A lysine stands among small, nonpolar side chains on a helical face of the target, a HEPN domain-containing protein from Synechococcales. The starting design, a 90-residue minibinder, lays two helices across this face and meets the lysine with acidic side chains.

Target sequence: MLDPDLFDEATWGFHVQQATEKALKAWMSALERDYPRTHDLALLGQLIIDGGGDPTPFQSLENFTPFGARLRYDDEPEVLNLDRAAWNQLCADLLEQVASLIP

Starting binder: MKKKERRKRIKKLLKEIRDDFKKFRKEIKKELKDFKKIIKKLPHHHHHPHHGPDAKDLPKLLEKLQAEYRSLYAMEKLLDKIIDRFDKAA

Computed backbone of the complex, before any changes:
């Protein structure tokens, strides 16, 4: 596959999804809670809420869930036509939040 | 879960995120090399458009790959700093 625009968007979205998923799982670990095997970012967010965390500032990252379940090009959500720098910054903010939860 | 085990699990997840970004960055670097070779050849051959992406679009595609490489590298560096702080706080 030599379409770097298409590959670039889907691959970027996949890596944002994977980073978000693992960051939320690390958050669950900081709350002393187990988590399921899942790519469903909304489910992980709800489990954090149940555990007493407040993931609301990062809720829009849940839009990346489809990238973890599939690697389809051309049919991805509107998140792909948004400013990647803003999404990367939100993901970075989540990582910093998780890092701050570690005593 | 005990404090030590919790810190170990969190560190493992952070390392996995860092390693995932590093792997993807290396893949983009490989594609950058291939696209640079293709673009280098185009001005010297005066060829018709190819099937697939139009040859006129290749410099724009290269710029997008370079931006992705920089973004992935920045995330890798951020995670290196986070993991280092985590190790020093222990």
């Amino acid at each position: 596959m030599l379409d770097p625009d298409l590959f670039d968007e889907a691959t970027w979205g996949f890596h944002v999804q994977q980073a978000t998923e693992k960051a939320l799982k690390a958050w669950m670990s900081a709350l002393e809670r187990d988590y399921p095997r899942t790519h469903d970012l909304a489910l992980l967010g709800q489990l954090i809420i149940d555990g007493g965390g407040d993931p609301t500032p990062f809720q829009s990252l849940e839009n990346f869930t489809p990238f973890g379940a599939r690697l389809r090009y051309d049919d991805e959500p509107e998140v792909l036509n948004l400013d990647r720098a803003a999404w990367n910054q939100l993901c970075a903010d989540l990582l910093e939040q998780v890092a701050s939860l570690i005593p | 879960m005990k404090k030590k085990e919790r810190r170990k699990r969190i560190k493992k997840l952070l390392k996995e995120i860092r390693d995932d970004f590093k792997k993807f960055r290396k893949e983009i670097k490989k594609e950058l090399k291939d696209f640079k070779k293709i673009i280098k050849k185009l001005p010297h051959h005066h060829h018709h458009p190819h099937h697939g992406p139009d040859a006129k679009d290749l410099p724009k595609l290269l710029e997008k790959l370079q931006a992705e490489y920089r973004s992935l590298y920045a995330m890798e560096k951020l995670l290196d700093k986070i993991i280092d702080r985590f190790d020093k706080a222990a």

All structures here are computed, and each substitution's effect is inferred from a prediction rather than measured. Each mutant is compared with its parent, the best design so far.

## D20Y+F21Y+F24D

What's the verdict on D20Y+F21Y+F24D? Neutral: predicted binding is about the same. On the binder's first helix, Y20 trades a salt bridge with the target's K22 for packing and a hydrogen bond to Q18. Y21 still meets target A19, while D24 leaves target T11 and W12 and hydrogen-bonds to H15. Gains and losses may cancel.

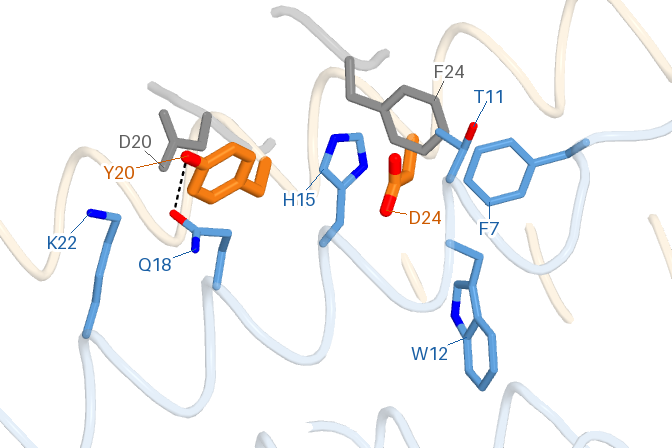
D20Y and F24D beside target W12, H15, Q18 and K22, with old side chains gray, new ones orange and target residues blue. Dashes in these pictures mark polar contacts in a single prediction; the text goes by what most predictions agree on, which may be fewer bonds.

## L13F

Does L13F improve binding? No, it is a predicted regression. The ring touches target K22, K25 and A26 just as leucine does, but binder R6 and R9 lose contacts nearby. The extra bulk may nudge this end of the helix away.

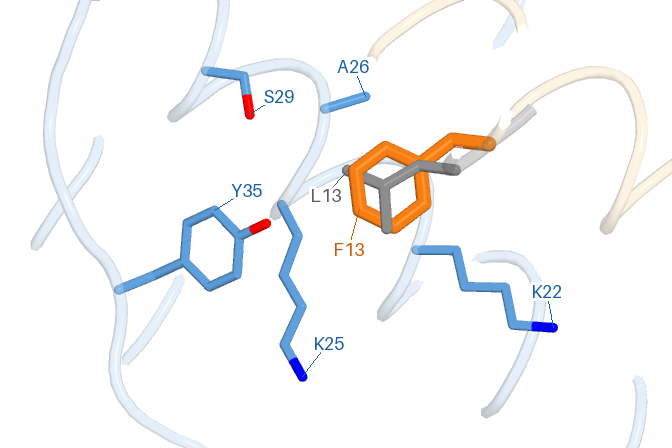
L13F with target K22, K25 and A26.

## I10V+F21Y+E68S

How does binding shift, if at all, with I10V+F21Y+E68S? It shifts downward in the prediction. The smaller V10 loses target A26, S29 and A30, and the binder moves. New hydrogen bonds, from Y21 to the target's backbone and from S68 to its D8, apparently fail to compensate.

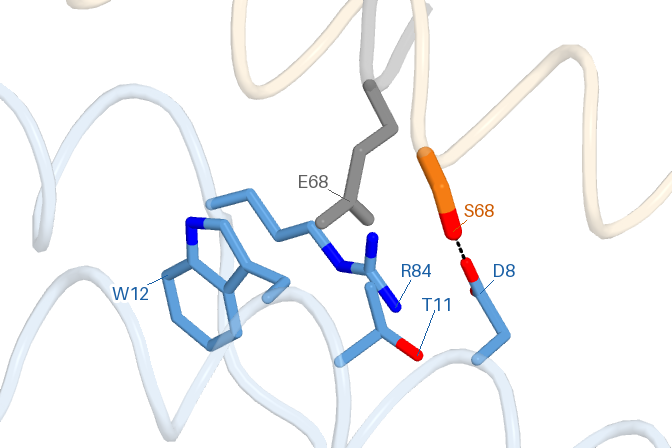
E68S with target D8, W12 and R84.

## I17W+F21L+K64L

Does I17W+F21L+K64L favour binding or disfavour it? The model strongly disfavours it. W17 keeps isoleucine's partners, but binder L13 loses its packing against target K22, and E16 its salt bridge there. L21 loses steady contact, and L64 gives up the salt bridge to target D5. Crowding by tryptophan is plausible, though not isolated.

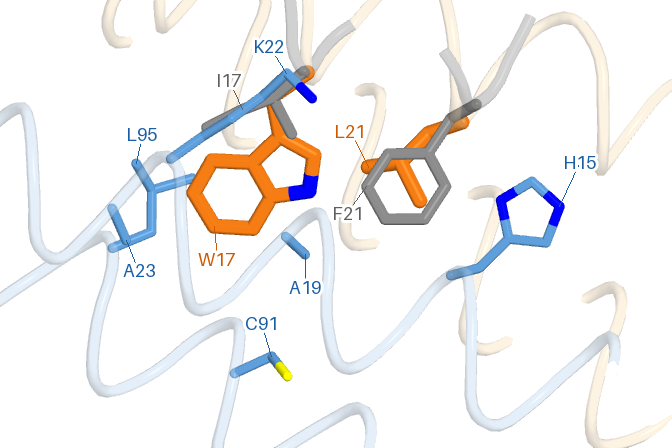
I17W and F21L with target A19, K22, A23 and L95.

## L61M

Is binding preserved, improved or reduced following L61M? Preserved, as modelled. On the binder's second helix, methionine rests against target P4 as leucine does, a like-for-like hydrophobic exchange that is not kept.

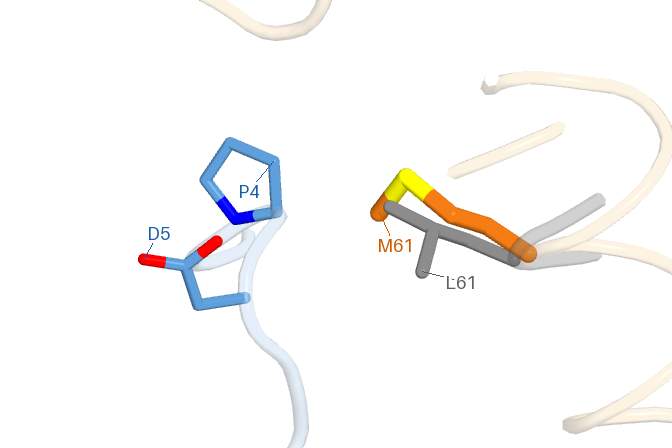
L61M near target P4 and D5, with the old binder overlaid on the new pose.

## I17Y+K64N+F86L

What's the verdict on I17Y+K64N+F86L? Unfavourable, with far weaker predicted binding. Y17 loses target L95, N64 loses the salt bridge to target D5, and L86 stays on target I102. Binder L13 again parts from the target's K22, suggesting that a large ring fits poorly at 17, although position 64 changes both times too.

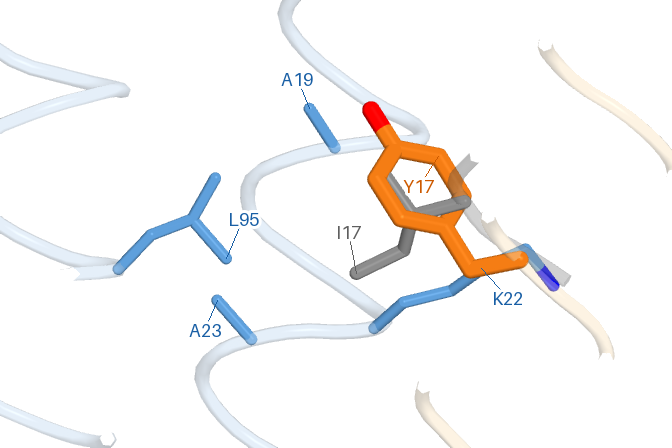
I17Y with target A19, K22 and L95.

## L61V

Is L61V an improvement? No, predicted binding is neither better nor worse. The shorter valine no longer reaches target P4, so that contact seems dispensable.

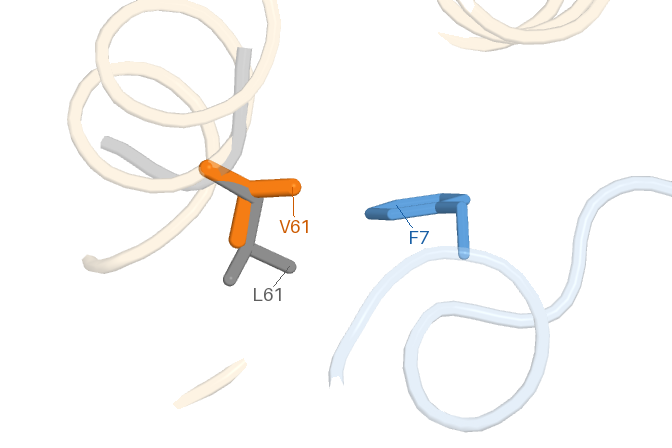
L61V and target F7, with the old binder overlaid on the new pose.

## I10A+L61K+E68M

Which way does binding move with I10A+L61K+E68M? Downward, the model predicts. A10 keeps target I102 but loses A26, S29 and A30. K61 only grazes target P4, while M68 gains packing against target W12 and R84. Shrinking position 10 is again a likely cost.

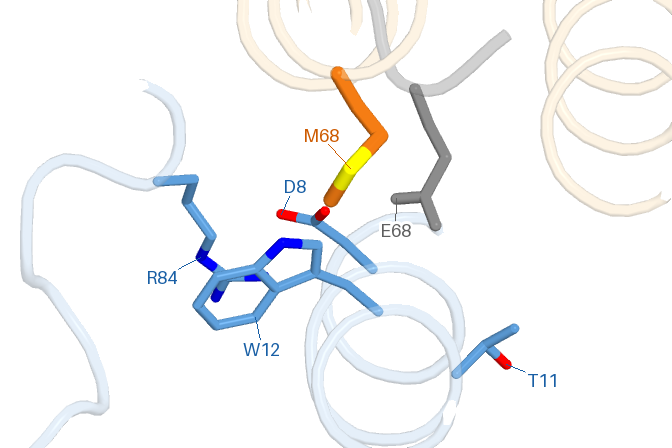
E68M with target W12 and R84.

## R9K+E31L+M75L

Does R9K+E31L+M75L favour binding or disfavour it? Neither, it seems from the prediction. K9 keeps target Y35 without the salt bridge to D34, L31 settles against target F7, and L75 moves from target C91 to N88 and A92. The lost charge pair appears replaceable.

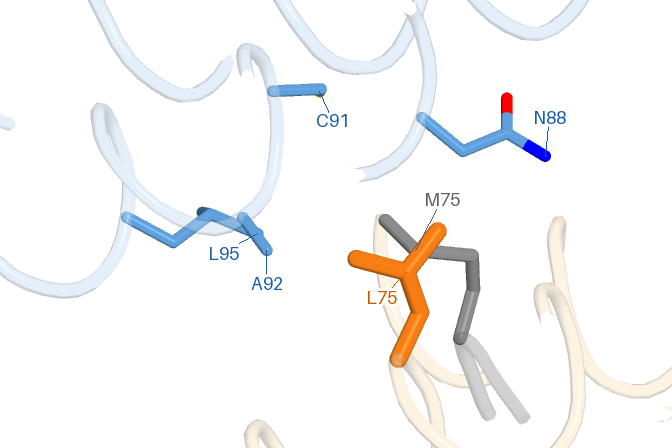
M75L with target N88, C91 and A92.

## I10L+I17V+F86N

Is binding preserved, improved or reduced following I10L+I17V+F86N? Greatly reduced, as computed. The binder shifts, and L10 leaves target A26, S29 and A30 for V98 and A99. V17 keeps its partners, while polar N86 loses target I102. Isoleucine's branching may matter at 10, but the substitutions cannot be separated.

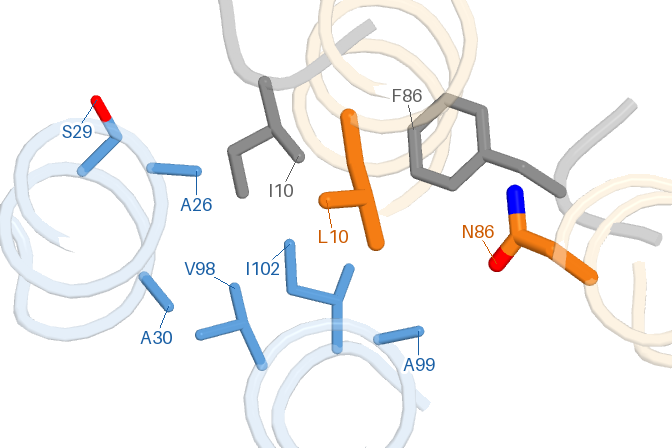
I10L and F86N with target A26, A30, A99 and I102.

## M1L

What's the verdict on M1L? Neutral, with predicted binding essentially unchanged. The binder's terminal methionine only brushes target E32 and D34, and leucine makes no lasting contact, so little seems at stake.

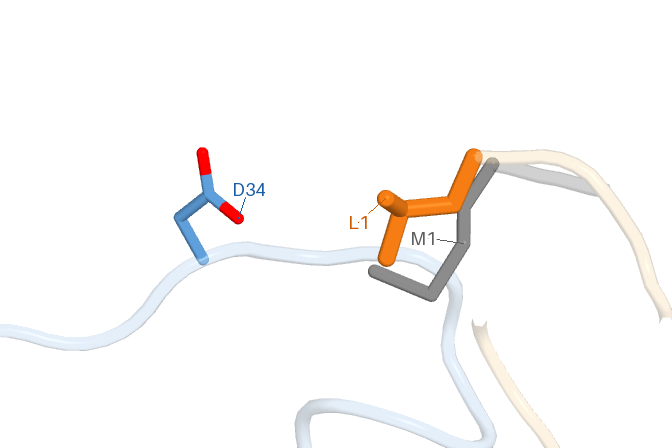
M1L with target D34.

## F86L

Does F86L alone improve binding? Yes, it is a predicted improvement, and it replaces the starting design as parent. Near the end of the second helix, leucine meets target I102 as phenylalanine does, so the contacts do not explain the gain. The result does suggest that the loss with I17Y+K64N+F86L comes from its other substitutions.

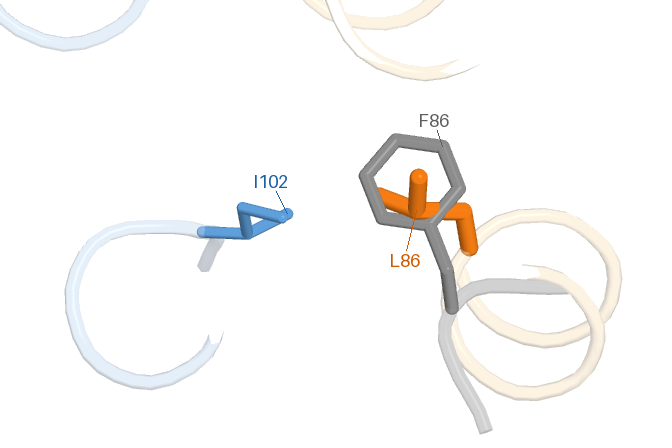
F86L with target I102.

## R6H+R9I+F24Q

Does binding shift with R6H+R9I+F24Q? Not appreciably in the model, so the parent stays. H6 trades a salt bridge with target E32 for a hydrogen bond to the backbone of S29. I9 exchanges the bridge to target D34 for packing against S29 and Y35. Q24 retains only target H15, again suggesting that the ring at 24 is optional.

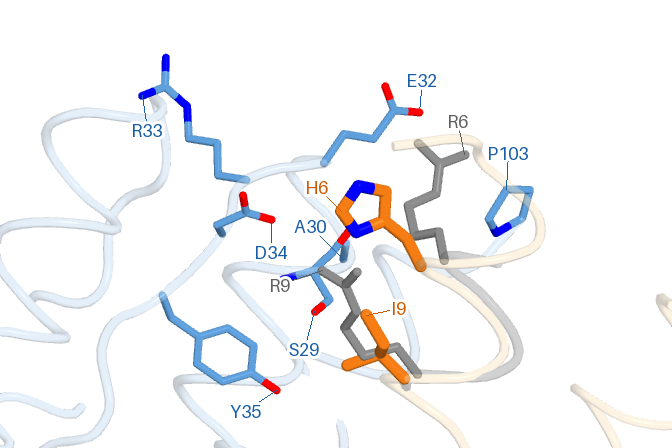
R6H and R9I with target S29, E32, D34 and Y35.

## K3F+E16I+F24I

Does K3F+E16I+F24I favour binding or disfavour it? It disfavours predicted binding. F3 stays on target P103, and I24 swaps target T11 and W12 for F7. I16 touches target K22 but cannot pair with its charge, and binder D20 loses its bridge too. Leaving that lysine without an acidic partner is the likeliest cost.

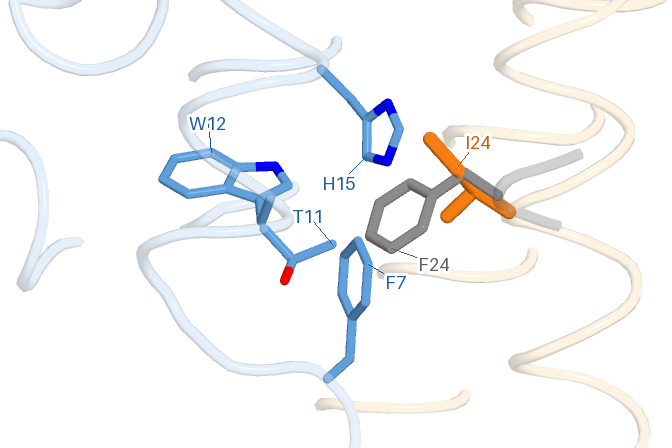
F24I with target F7, T11, W12 and H15.

## E31Q

Is binding preserved, improved or reduced following E31Q? It is predicted to be preserved. Glutamine removes a negative charge near the target's acidic D3 and moves from target L6 to F7. Easing that repulsion seems insufficient alone, and the parent stays.

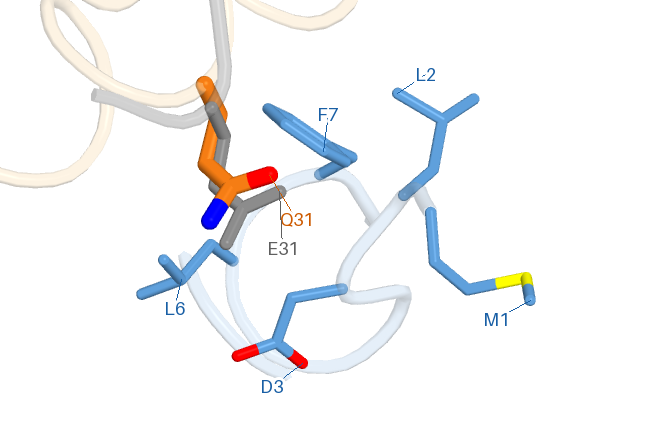
E31Q near target D3, L6 and F7, with the old binder overlaid on the new pose.

## R9I+L65F+R85H

What's the verdict on R9I+L65F+R85H? Favourable: predicted binding improves, and this mutant becomes the parent. I9 replaces the salt bridge to target D34 with packing against Y35, F65 brings an aromatic ring to the existing contact with target F7, and H85 has no stable partner. Better hydrophobic packing may be responsible, though R9I also appears in a neutral mutant.

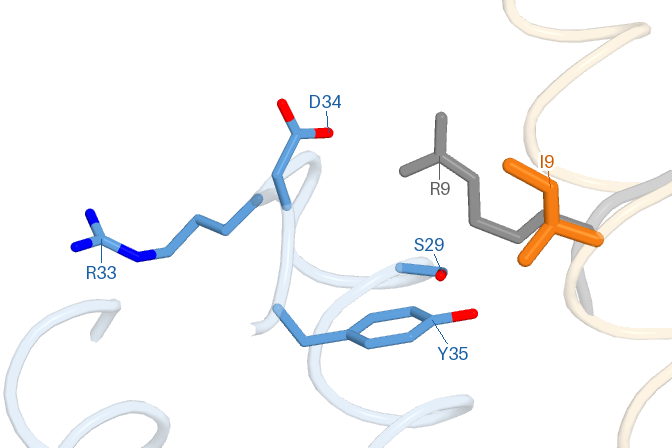
R9I with target D34 and Y35.

## F21T+E31Q+A89I

Does F21T+E31Q+A89I improve binding? Yes, the predicted gain is large, and all three are kept. T21 hydrogen-bonds to target H15 in place of ring packing, and binder M75 now reaches that histidine too. Q31 sheds the repulsion with target D3 and hydrogen-bonds to the backbone of F7, which binder L32 also contacts. I89 only skims target I102 and P103. Since E31Q alone is neutral on an earlier parent, the gain probably needs other substitutions.

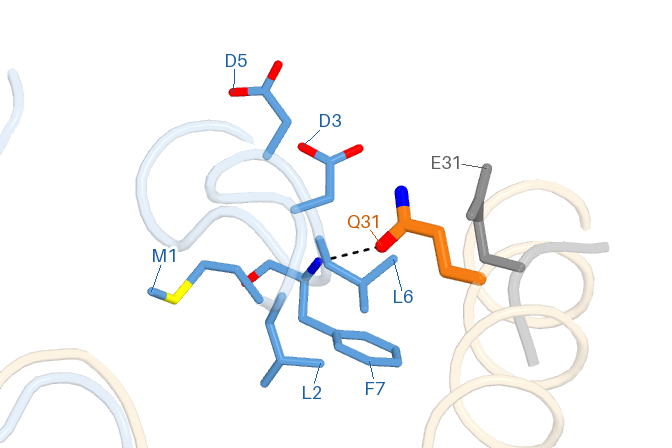
E31Q with target D3, L6 and F7.

## What the target wants

The best design overall carries R9I+F21T+E31Q+L65F+R85H+F86L+A89I. It is predicted to bind far better than the start, with a confidently modelled interface.

Final binder: MKKKERRKIIKKLLKEIRDDTKKFRKEIKKQLKDFKKIIKKLPHHHHHPHHGPDAKDLPKLLEKFQAEYRSLYAMEKLLDKIIDHLDKIA

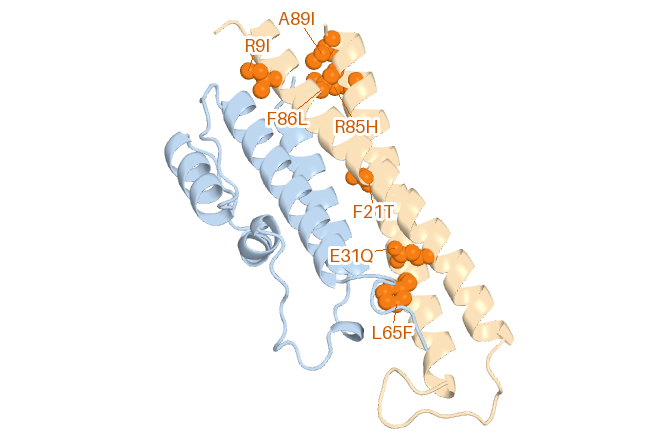
The final complex, with the target pale blue, the binder pale orange and side chains that differ from the start as orange spheres.

The predictions favour an aliphatic core of binder I10, L13 and I17 against the target helix running through A19, A26 and A30. Every mutant that alters this core fares worse, though only L13F is tested alone. Beside it, binder E16 and D20 supply acidic partners for target K22.

On the second helix, the favoured design places nonpolar M75, L79 and I82 around target L95, and leucine outperforms phenylalanine at 86, against target I102. The best combination also sets binder I9 on target Y35, gathers binder L32, F35 and F65 around target F7, and uses uncharged hydrogen-bonding side chains at 21 and 31. Binder positions 1 and 61 tolerate conservative changes. The predictions argue against large rings at 13 or 17, a smaller or reshaped side chain at 10, and leaving target K22 without a salt bridge.